A binder for this site on a DUF4878 domain-containing protein from Planctomycetia faces a mixed surface. Acidic and basic side chains lie among small polar residues, glycines and nonpolar groups, spread over helices, strands and loops. Covering such a surface displaces water, so the polar groups that become buried need new partners.

Target sequence: MMRITVLCLLTAFLFGCGDKKSELPDMGGDDGRAVAELVEEMSDATSNTKKLNKLFANGSKPPELSKLKGCMFYIVGKPTVSGTSAEAKVKIDKGAQSSEKDWTFEKVGDKWKIKTAPL

The starting design is a 66-residue minibinder that meets the target with two helices: QSKEELAKIARLFFAYLLKKIDEIIEELKKKAKNDEDEDEIQELQDALYSALNAFSRSIIRAIEAA

Backbone model:
């Protein structure tokens, strides 16, 4: 009962109150928000090559899915945006292990993409 | 309890849920007969990952704001 109820309540709560639209804190304007959203979308892409490839700039190589397996990504603080380039700290959780790495981003046309995502 | 401990416990719970989702998905993949089945399983996996990840970010943000 409790295990099933917990999962169901969490799912119902997300449906009723918090769609997949999360309210990000101030990220330094539209560019910062877009960069933060790329980090969040990486967690969704860890098992889907098509989603993963869409997040990365042309010519940038995404990490292999085998290295992404089990990872969850959280942005730390605000991205640093400079023109069409940006940098953000990303907390990487894999099971009980946690680390922080600097990711880089570039703006291509009107859209931000990941340039490097070290693990 | 400190916020850091609560956040750590929450992230361990999210890792457990992710592992359970992966186990369910792997069982479904063993039963897939064709590419349409695999596409449907991938869509389910994407939905479950998205839901877990949205939930986890909401909980961590709530803990940090408290």
């Amino acid at each position: 009962m409790m295990r099933i109820t917990v999962l169901c309540l969490l799912t119902a709560f997300l449906f009723g109150c918090g769609d997949k639209k999360s309210e990000l804190p101030d990220m330094g304007g539209d560019d910062g928000r877009a960069v933060a959203e790329l980090v969040e979308e990486m967690s969704d892409a860890t098992s889907n090559t098509k989603k993963l490839n869409k997040l990365f700039a042309n010519g940038s190589k995404p990490p292999e899915l085998s290295k992404l397996k089990g990872c969850m990504f959280y942005i730390v603080g605000k991205p640093t945006v400079s023109g069409t380039s940006a940098e953000a700290k990303v907390k990487i959780d894999k099971g009980a292990q946690s680390s922080e790495k600097d990711w880089t981003f570039e703006k291509v046309g009107d859209k931000w993409k990941i340039k490097t995502a070290p693990l | 309890q400190s916020k850091e401990e609560l956040a750590k416990i929450a992230r361990l719970f999210f890792a457990y849920l992710l592992k359970k989702i992966d186990e369910i998905i792997e069982e479904l993949k063993k039963k897939a007969k064709n590419d349409e089945d695999e596409d449907e399983i991938q869509e389910l996996q994407d939905a479950l990952y998205s839901a877990l990840n949205a939930f986890s970010r909401s909980i961590i943000r709530a803990i940090e704001a408290a």

All structures and outcomes here are computed predictions, judged at the interface, and none is a measurement. Swaps always refer to binder residues.

## Trial 1: L18D/Q45K

In the starting design, L18 on the first helix rests against the target's G70 and M72, and Q45 on the second hydrogen-bonds to the target's S47. With L18D/Q45K, the design ranks worse. No reliable binding arrangement emerges. A carboxylate is probably a poor neighbor for methionine, though either swap could be responsible.

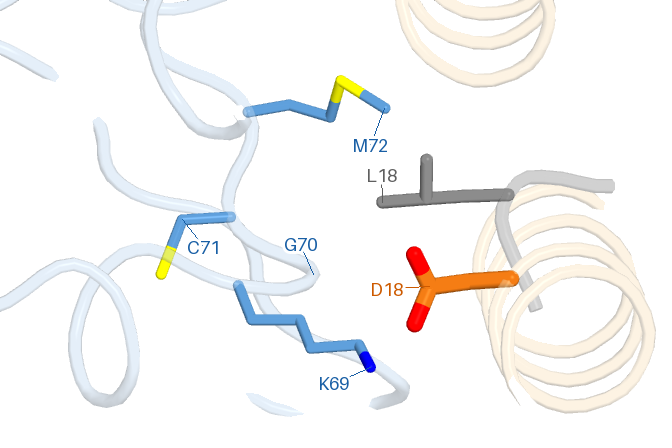
L18D beside target residues K69, G70, C71 and M72, with the old side chain gray, the new one orange and the target's residues blue. The close-ups each come from a single predicted structure, whose polar contacts are dashed; the text goes by what most predictions agree on, which may be fewer bonds.

## Trial 2: D46L

D46, on the binder's second helix, hydrogen-bonds to the target's N48 and forms a salt bridge with its K51. Predicted binding is weaker with D46L, and the binder's placement becomes uncertain. Leucine is close to aspartate in shape but can make neither interaction, which suggests that polarity matters here.

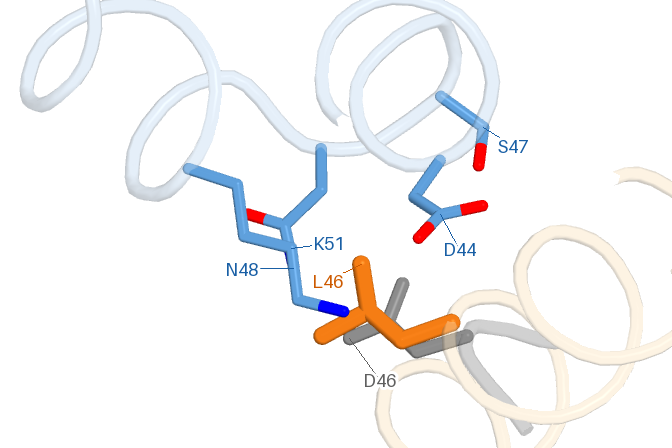
D46L laid onto the earlier design's pose, near target residues D44, S47, N48 and K51.

## Trial 3: Y49H/R61K

The binder's Y49 lies against the target's S47, while R61, farther along the second helix, hydrogen-bonds to the backbone of target E23 and touches target L24. Y49H/R61K ranks worse. Without a dependable model of the complex, the smaller ring and the shorter basic side chain cannot be judged separately.

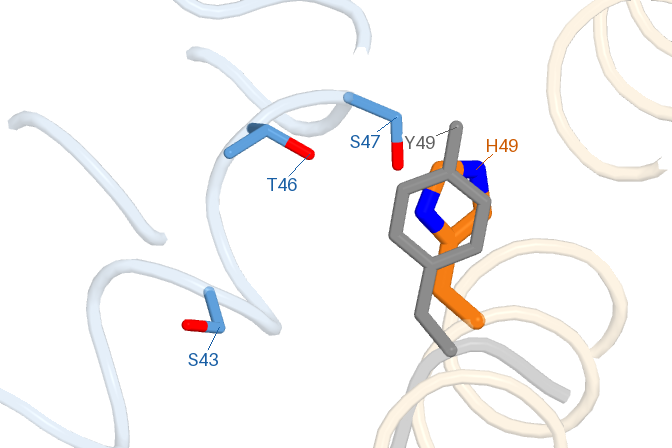
Y49H with target residues S43, T46 and S47.

## Trial 4: S50A/R57F

On the second helix, S50 only grazes the target's D44, and R57 forms a salt bridge with the target's E40. S50A/R57F weakens predicted binding and leaves the pose unresolved. Phenylalanine offers a carboxylate no opposite charge, a plausible cost, although S50A may contribute.

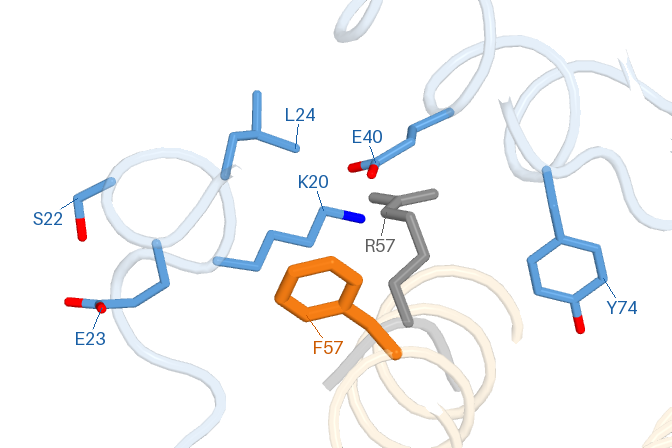
R57F among target residues including E23, L24, E40 and Y74.

## Trial 5: A7L/Y49I

A7, on the first helix, has no lasting contact with the target, and Y49 leans on the target's S47. A7L/Y49I ranks better and becomes the best design so far.

L7 stays clear of the target, while I49 now packs against target D44. The binder shifts, so that its D22 pairs with target K69 and its S56 meets target M72. In exchange, binder R11 loses target Y74 and its salt bridge to D93, and binder D46 loses its bridge to K51. The smaller isoleucine may let the helix settle differently, but leucine could also act from within the binder.

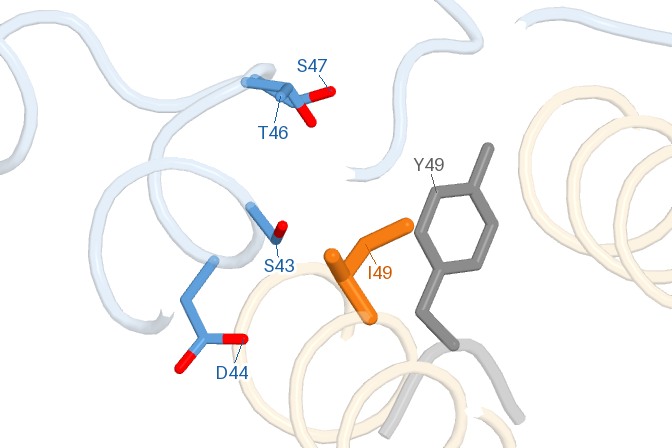
Y49I beside target residues S43, D44, T46 and S47.

## Trial 6: R57A

In the best design so far, R57 forms a salt bridge with target E40 and also lies against target Y74. Trimming it with R57A makes predicted binding far weaker. No trustworthy pose remains. Arginine probably matters for both its charge and its reach, since alanine supplies neither.

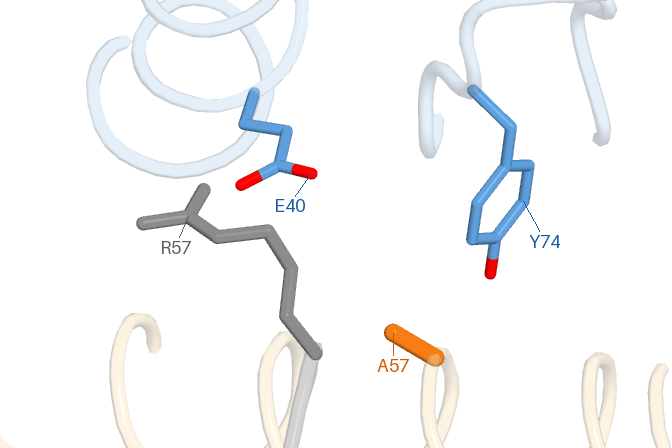
R57A with target residues E40 and Y74.

## Trial 7: D46F/I60Y

The binder's D46 hydrogen-bonds to target N48 and touches target K51, and its I60 sits against target Y74. The design carrying D46F/I60Y ranks far worse, with no clear docking position. Phenylalanine cannot keep the hydrogen bond, and either new ring might crowd the interface.

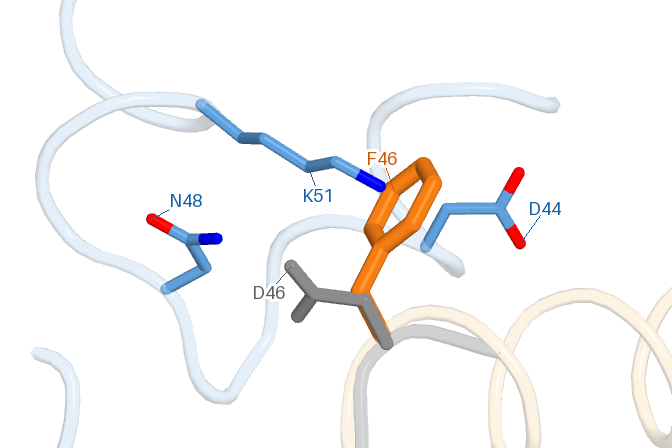
D46F laid onto the earlier design's pose, near target residues D44, N48 and K51.

## Trial 8: F14Y

F14, on the first helix, contacts the target's M72, and F14Y adds a hydroxyl to its ring. Predicted binding is about the same, so phenylalanine stays.

Tyrosine still touches M72. As the pose moves, binder N53 joins it there and binder E64 pairs with target K91. Binder L18 and L52 leave M72, however, and binder Q45 loses its hydrogen bond to target S47. Either ring appears to suit the methionine, with gains and losses elsewhere perhaps cancelling.

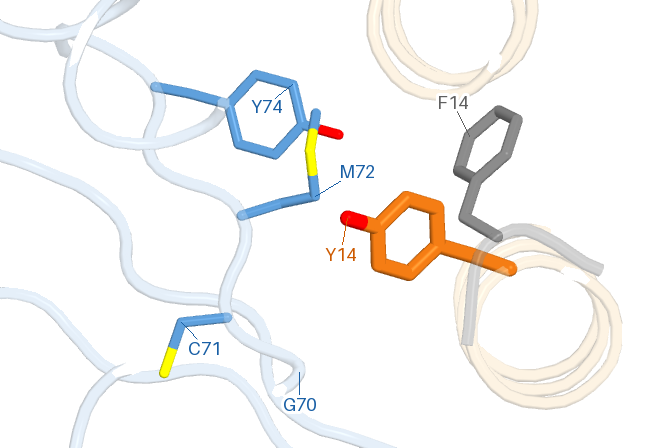
F14Y beside target residues G70, C71, M72 and Y74.

## Trial 9: I9M/E64A

Neither I9 on the first helix nor E64 on the second touches the target consistently. I9M/E64A ranks worse.

The new residues make no regular contact either, yet the binder moves. Its R11 gains target K91 and a salt bridge to D93, and its L48 meets target L10, while its L18 and S56 slip off target M72. Those losses may matter, but the contacts do not explain how the swaps cause them.

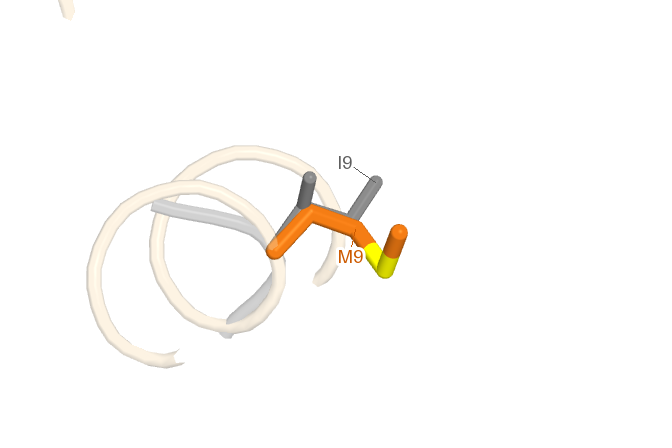
I9M with the old binder laid onto the new pose, and no target residue close enough to be drawn.

## Trial 10: R11K/L12F

On the first helix, R11 lies against the target's D93 and S98, near the like-charged K91, and L12 touches the target's A96. Predicted binding is far weaker for R11K/L12F, and the complex cannot be modelled with confidence. Lysine keeps the charge but lacks arginine's flat guanidinium group, and phenylalanine may be too bulky beside A96. Either could explain the loss.

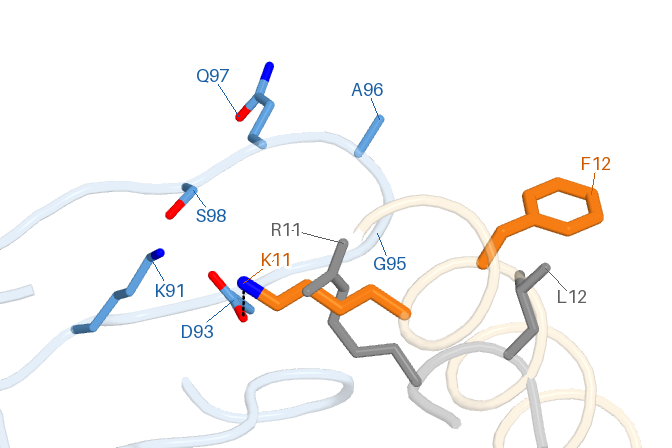
R11K/L12F with target residues K91, D93, G95, A96, Q97 and S98.

## Trial 11: L18F

L18F puts an aromatic ring where the binder's leucine meets target G70 and M72. The design ranks worse, and its pose is in doubt. Both side chains are nonpolar, so size or shape is the likely difficulty.

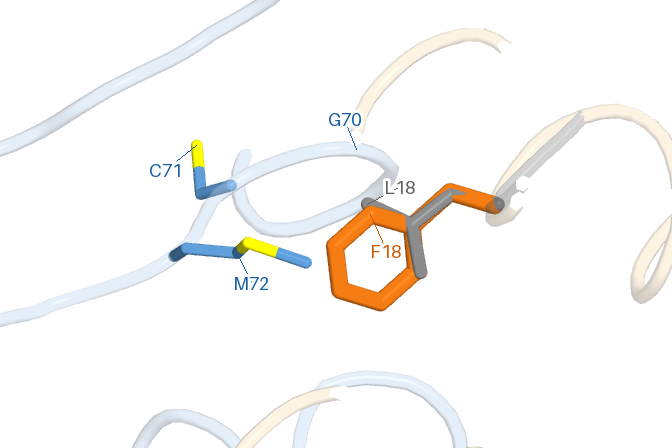
L18F laid onto the earlier design's pose, beside target residues G70, C71 and M72.

## Trial 12: L18F/S50A

L18F/S50A changes the same leucine, against target G70 and M72, along with the serine that brushes target D44. Predicted binding is weaker than for the best design so far.

F18 touches M72 but not G70, and A50 hardly reaches D44. In the shifted pose, binder D46 regains its salt bridge to target K51, but binder L52 leaves M72 and binder R61 loses its hydrogen bond to target E23. Given trial 11, the ring is the likelier cause.

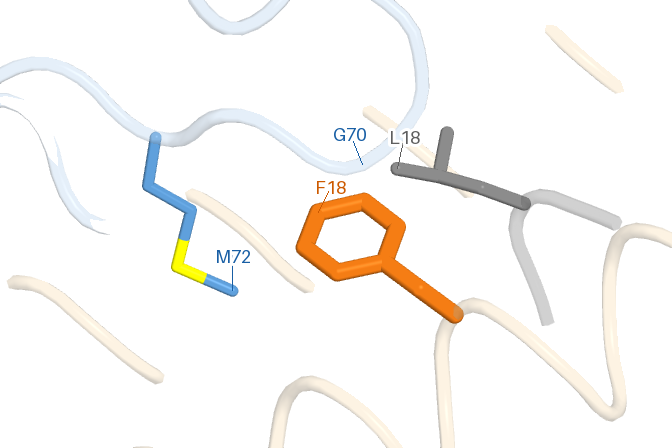
L18F with target residues G70 and M72.

## Trial 13: R61M

The binder's R61 hydrogen-bonds to the backbone of target E23 and forms a salt bridge with target E40. With R61M the design ranks worse and has no convincing pose. Methionine is long but uncharged, so a positive charge probably suits these acidic surroundings.

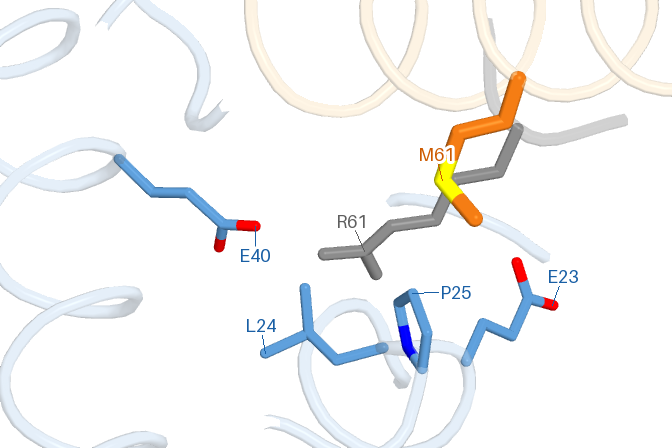
R61M near target residues E23, L24, P25 and E40.

## Trial 14: F13L/R61K

The binder's F13, on the first helix, makes no persistent target contact, while R61 engages target E23 and E40. F13L/R61K strengthens predicted binding, and both swaps are carried forward.

Neither new residue holds a steady contact, but the pose shifts and binder D46 recovers its salt bridge to target K51. Lysine, unlike methionine, preserves the charge at position 61. Still, R61K also appears in the weaker design of trial 3, and neither swap is tested alone, so the credit cannot be assigned.

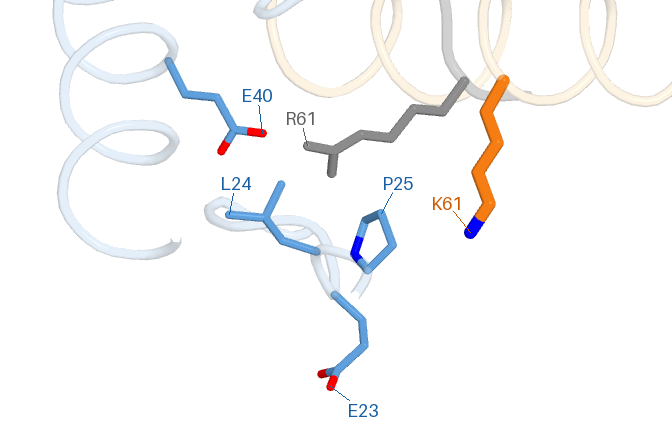
R61K near target residues E23, L24, P25 and E40.

## Trial 15: D46A/I60V

D46 again engages both target N48 and K51, and I60 rests on target Y74. D46A/I60V, which shortens both binder side chains, ranks far worse. The binder finds no secure position. Alanine forfeits the polar interactions, as leucine and phenylalanine do at 46, and valine may reach the tyrosine less well.

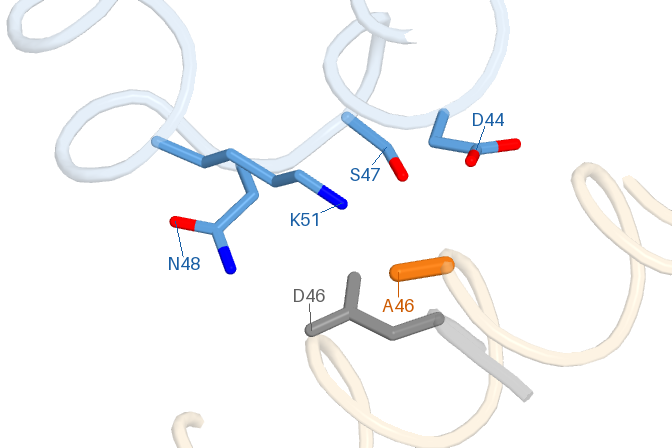
D46A with target residues D44, S47, N48 and K51.

## Trial 16: S50K

S50K lengthens the binder serine that scarcely touches target D44 and gives it a positive charge. Predicted binding is far stronger, making this the best design so far.

K50 packs against D44. Binder N53 gains a hydrogen bond to target S43, binder S56 moves from target M72 to Y74, and binder L52 leaves M72. This single swap accounts for the gain, probably because lysine spans a gap that serine and alanine leave open. Its charge should also complement the aspartate, although no salt bridge is seen.

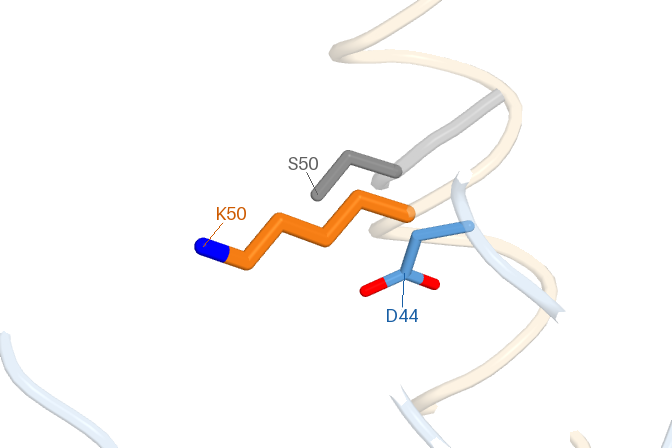
S50K beside target residue D44.

## Trial 17: I24V/Q42Y

I24, on the binder's first helix, just skims target V6. Q42, on the second, hydrogen-bonds to the backbone of target S47 and touches N48. I24V/Q42Y ranks far worse and yields no credible pose. Tyrosine may fit this loop less well than a flexible amide, though the valine could share the blame.

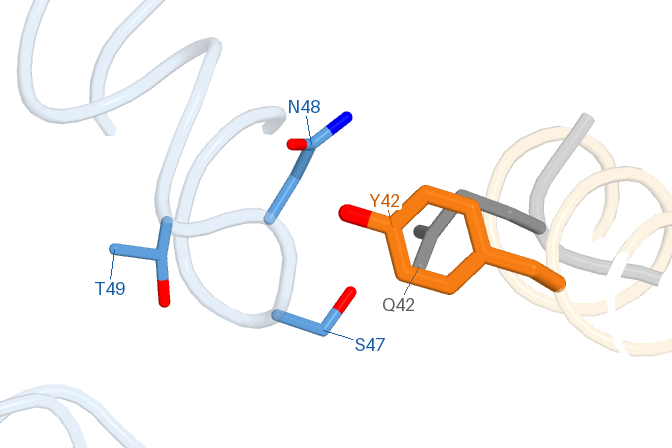
Q42Y with target residues S47, N48 and T49.

## Trial 18: L18F/E23L

The binder's L18 still sits against target G70 and M72, and its own E23 has no stable target contact. L18F/E23L makes predicted binding far weaker.

F18 keeps both contacts and L23 adds none. The pose shifts, however, returning binder S56 from target Y74 to M72 and breaking the hydrogen bond from binder N53 to target S43. This undoes contacts gained with S50K. The larger ring may displace the binder, although E23L could contribute.

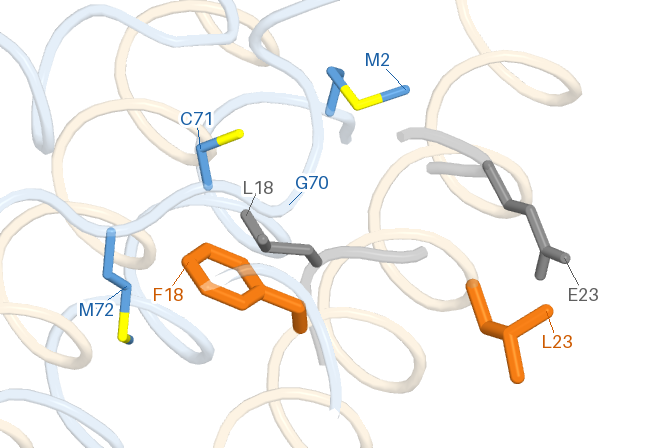
L18F/E23L with target residues M2, G70, C71 and M72.

## Trial 19: L17V/R57L

L17, on the first helix, lightly touches target T5, while R57 pairs with target E40 and lies on Y74. With L17V/R57L, the design ranks far worse.

V17 loses its marginal contact, and L57 keeps Y74 but gives up E40. As the binder moves, its N53 and S56 replace F14 and L18 on target M72, and its R11 trades a hydrogen bond to target A96 for a salt bridge to D93. Losing the E40 charge pair is a likely cause, consistent with the alanine and phenylalanine variants, though L17V is not tested separately.

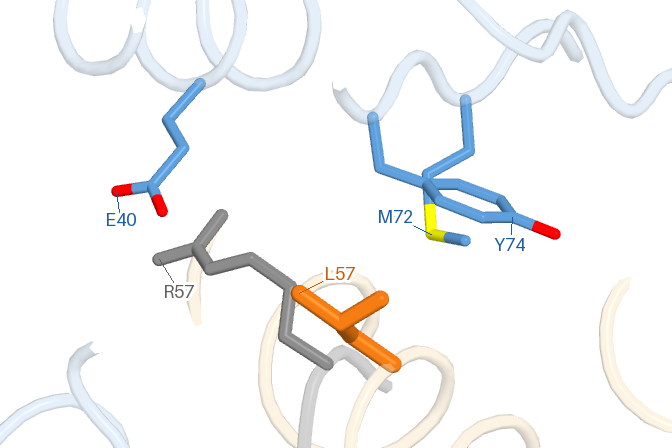
R57L with target residues E40, M72 and Y74.

## What the predictions favor

The best design overall comes from trial 16 and carries A7L/F13L/Y49I/S50K/R61K. It ranks far better than the start, and its interface is predicted with confidence.

Final sequence: QSKEELLKIARLLFAYLLKKIDEIIEELKKKAKNDEDEDEIQELQDALIKALNAFSRSIIKAIEAA

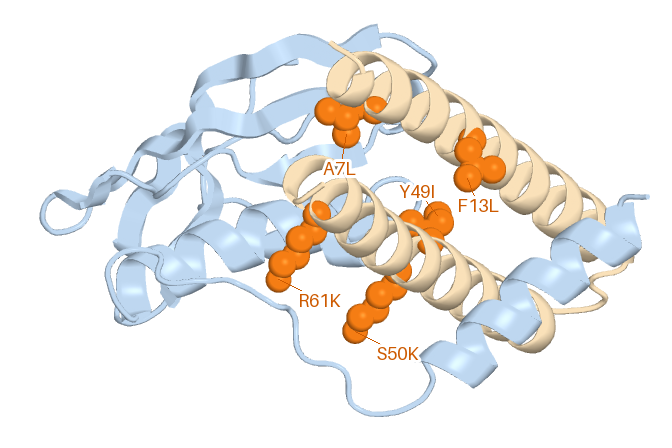
The whole final complex, with the target pale blue, the binder pale orange and the side chains that differ from the start as orange spheres.

On the binder's second helix, the predictions favor long, positive side chains facing the target's acids: lysine at 50 against D44, and arginine at 57 against E40 and Y74. A basic residue also suits position 61, where lysine pairs with target E23 in the final model. Aspartate at 46 complements target N48 and K51. Binder Q42, N53 and S56 supply hydrogen bonds, while I49 and I60 provide packing, although none of these is tested alone.

On the first helix, the predictions favor leucine at 18 and phenylalanine or tyrosine at 14, against target M72. Binder R11, L12 and A15 cover the target's stretch from D93 to S98, and changing the first two together greatly weakens predicted binding.

The swaps to avoid are nonpolar replacements at 46, 57 and 61, and phenylalanine or probably aspartate at 18. The clearest predicted gain comes from extending a barely engaged side chain toward an opposite charge while keeping the existing charge pairs.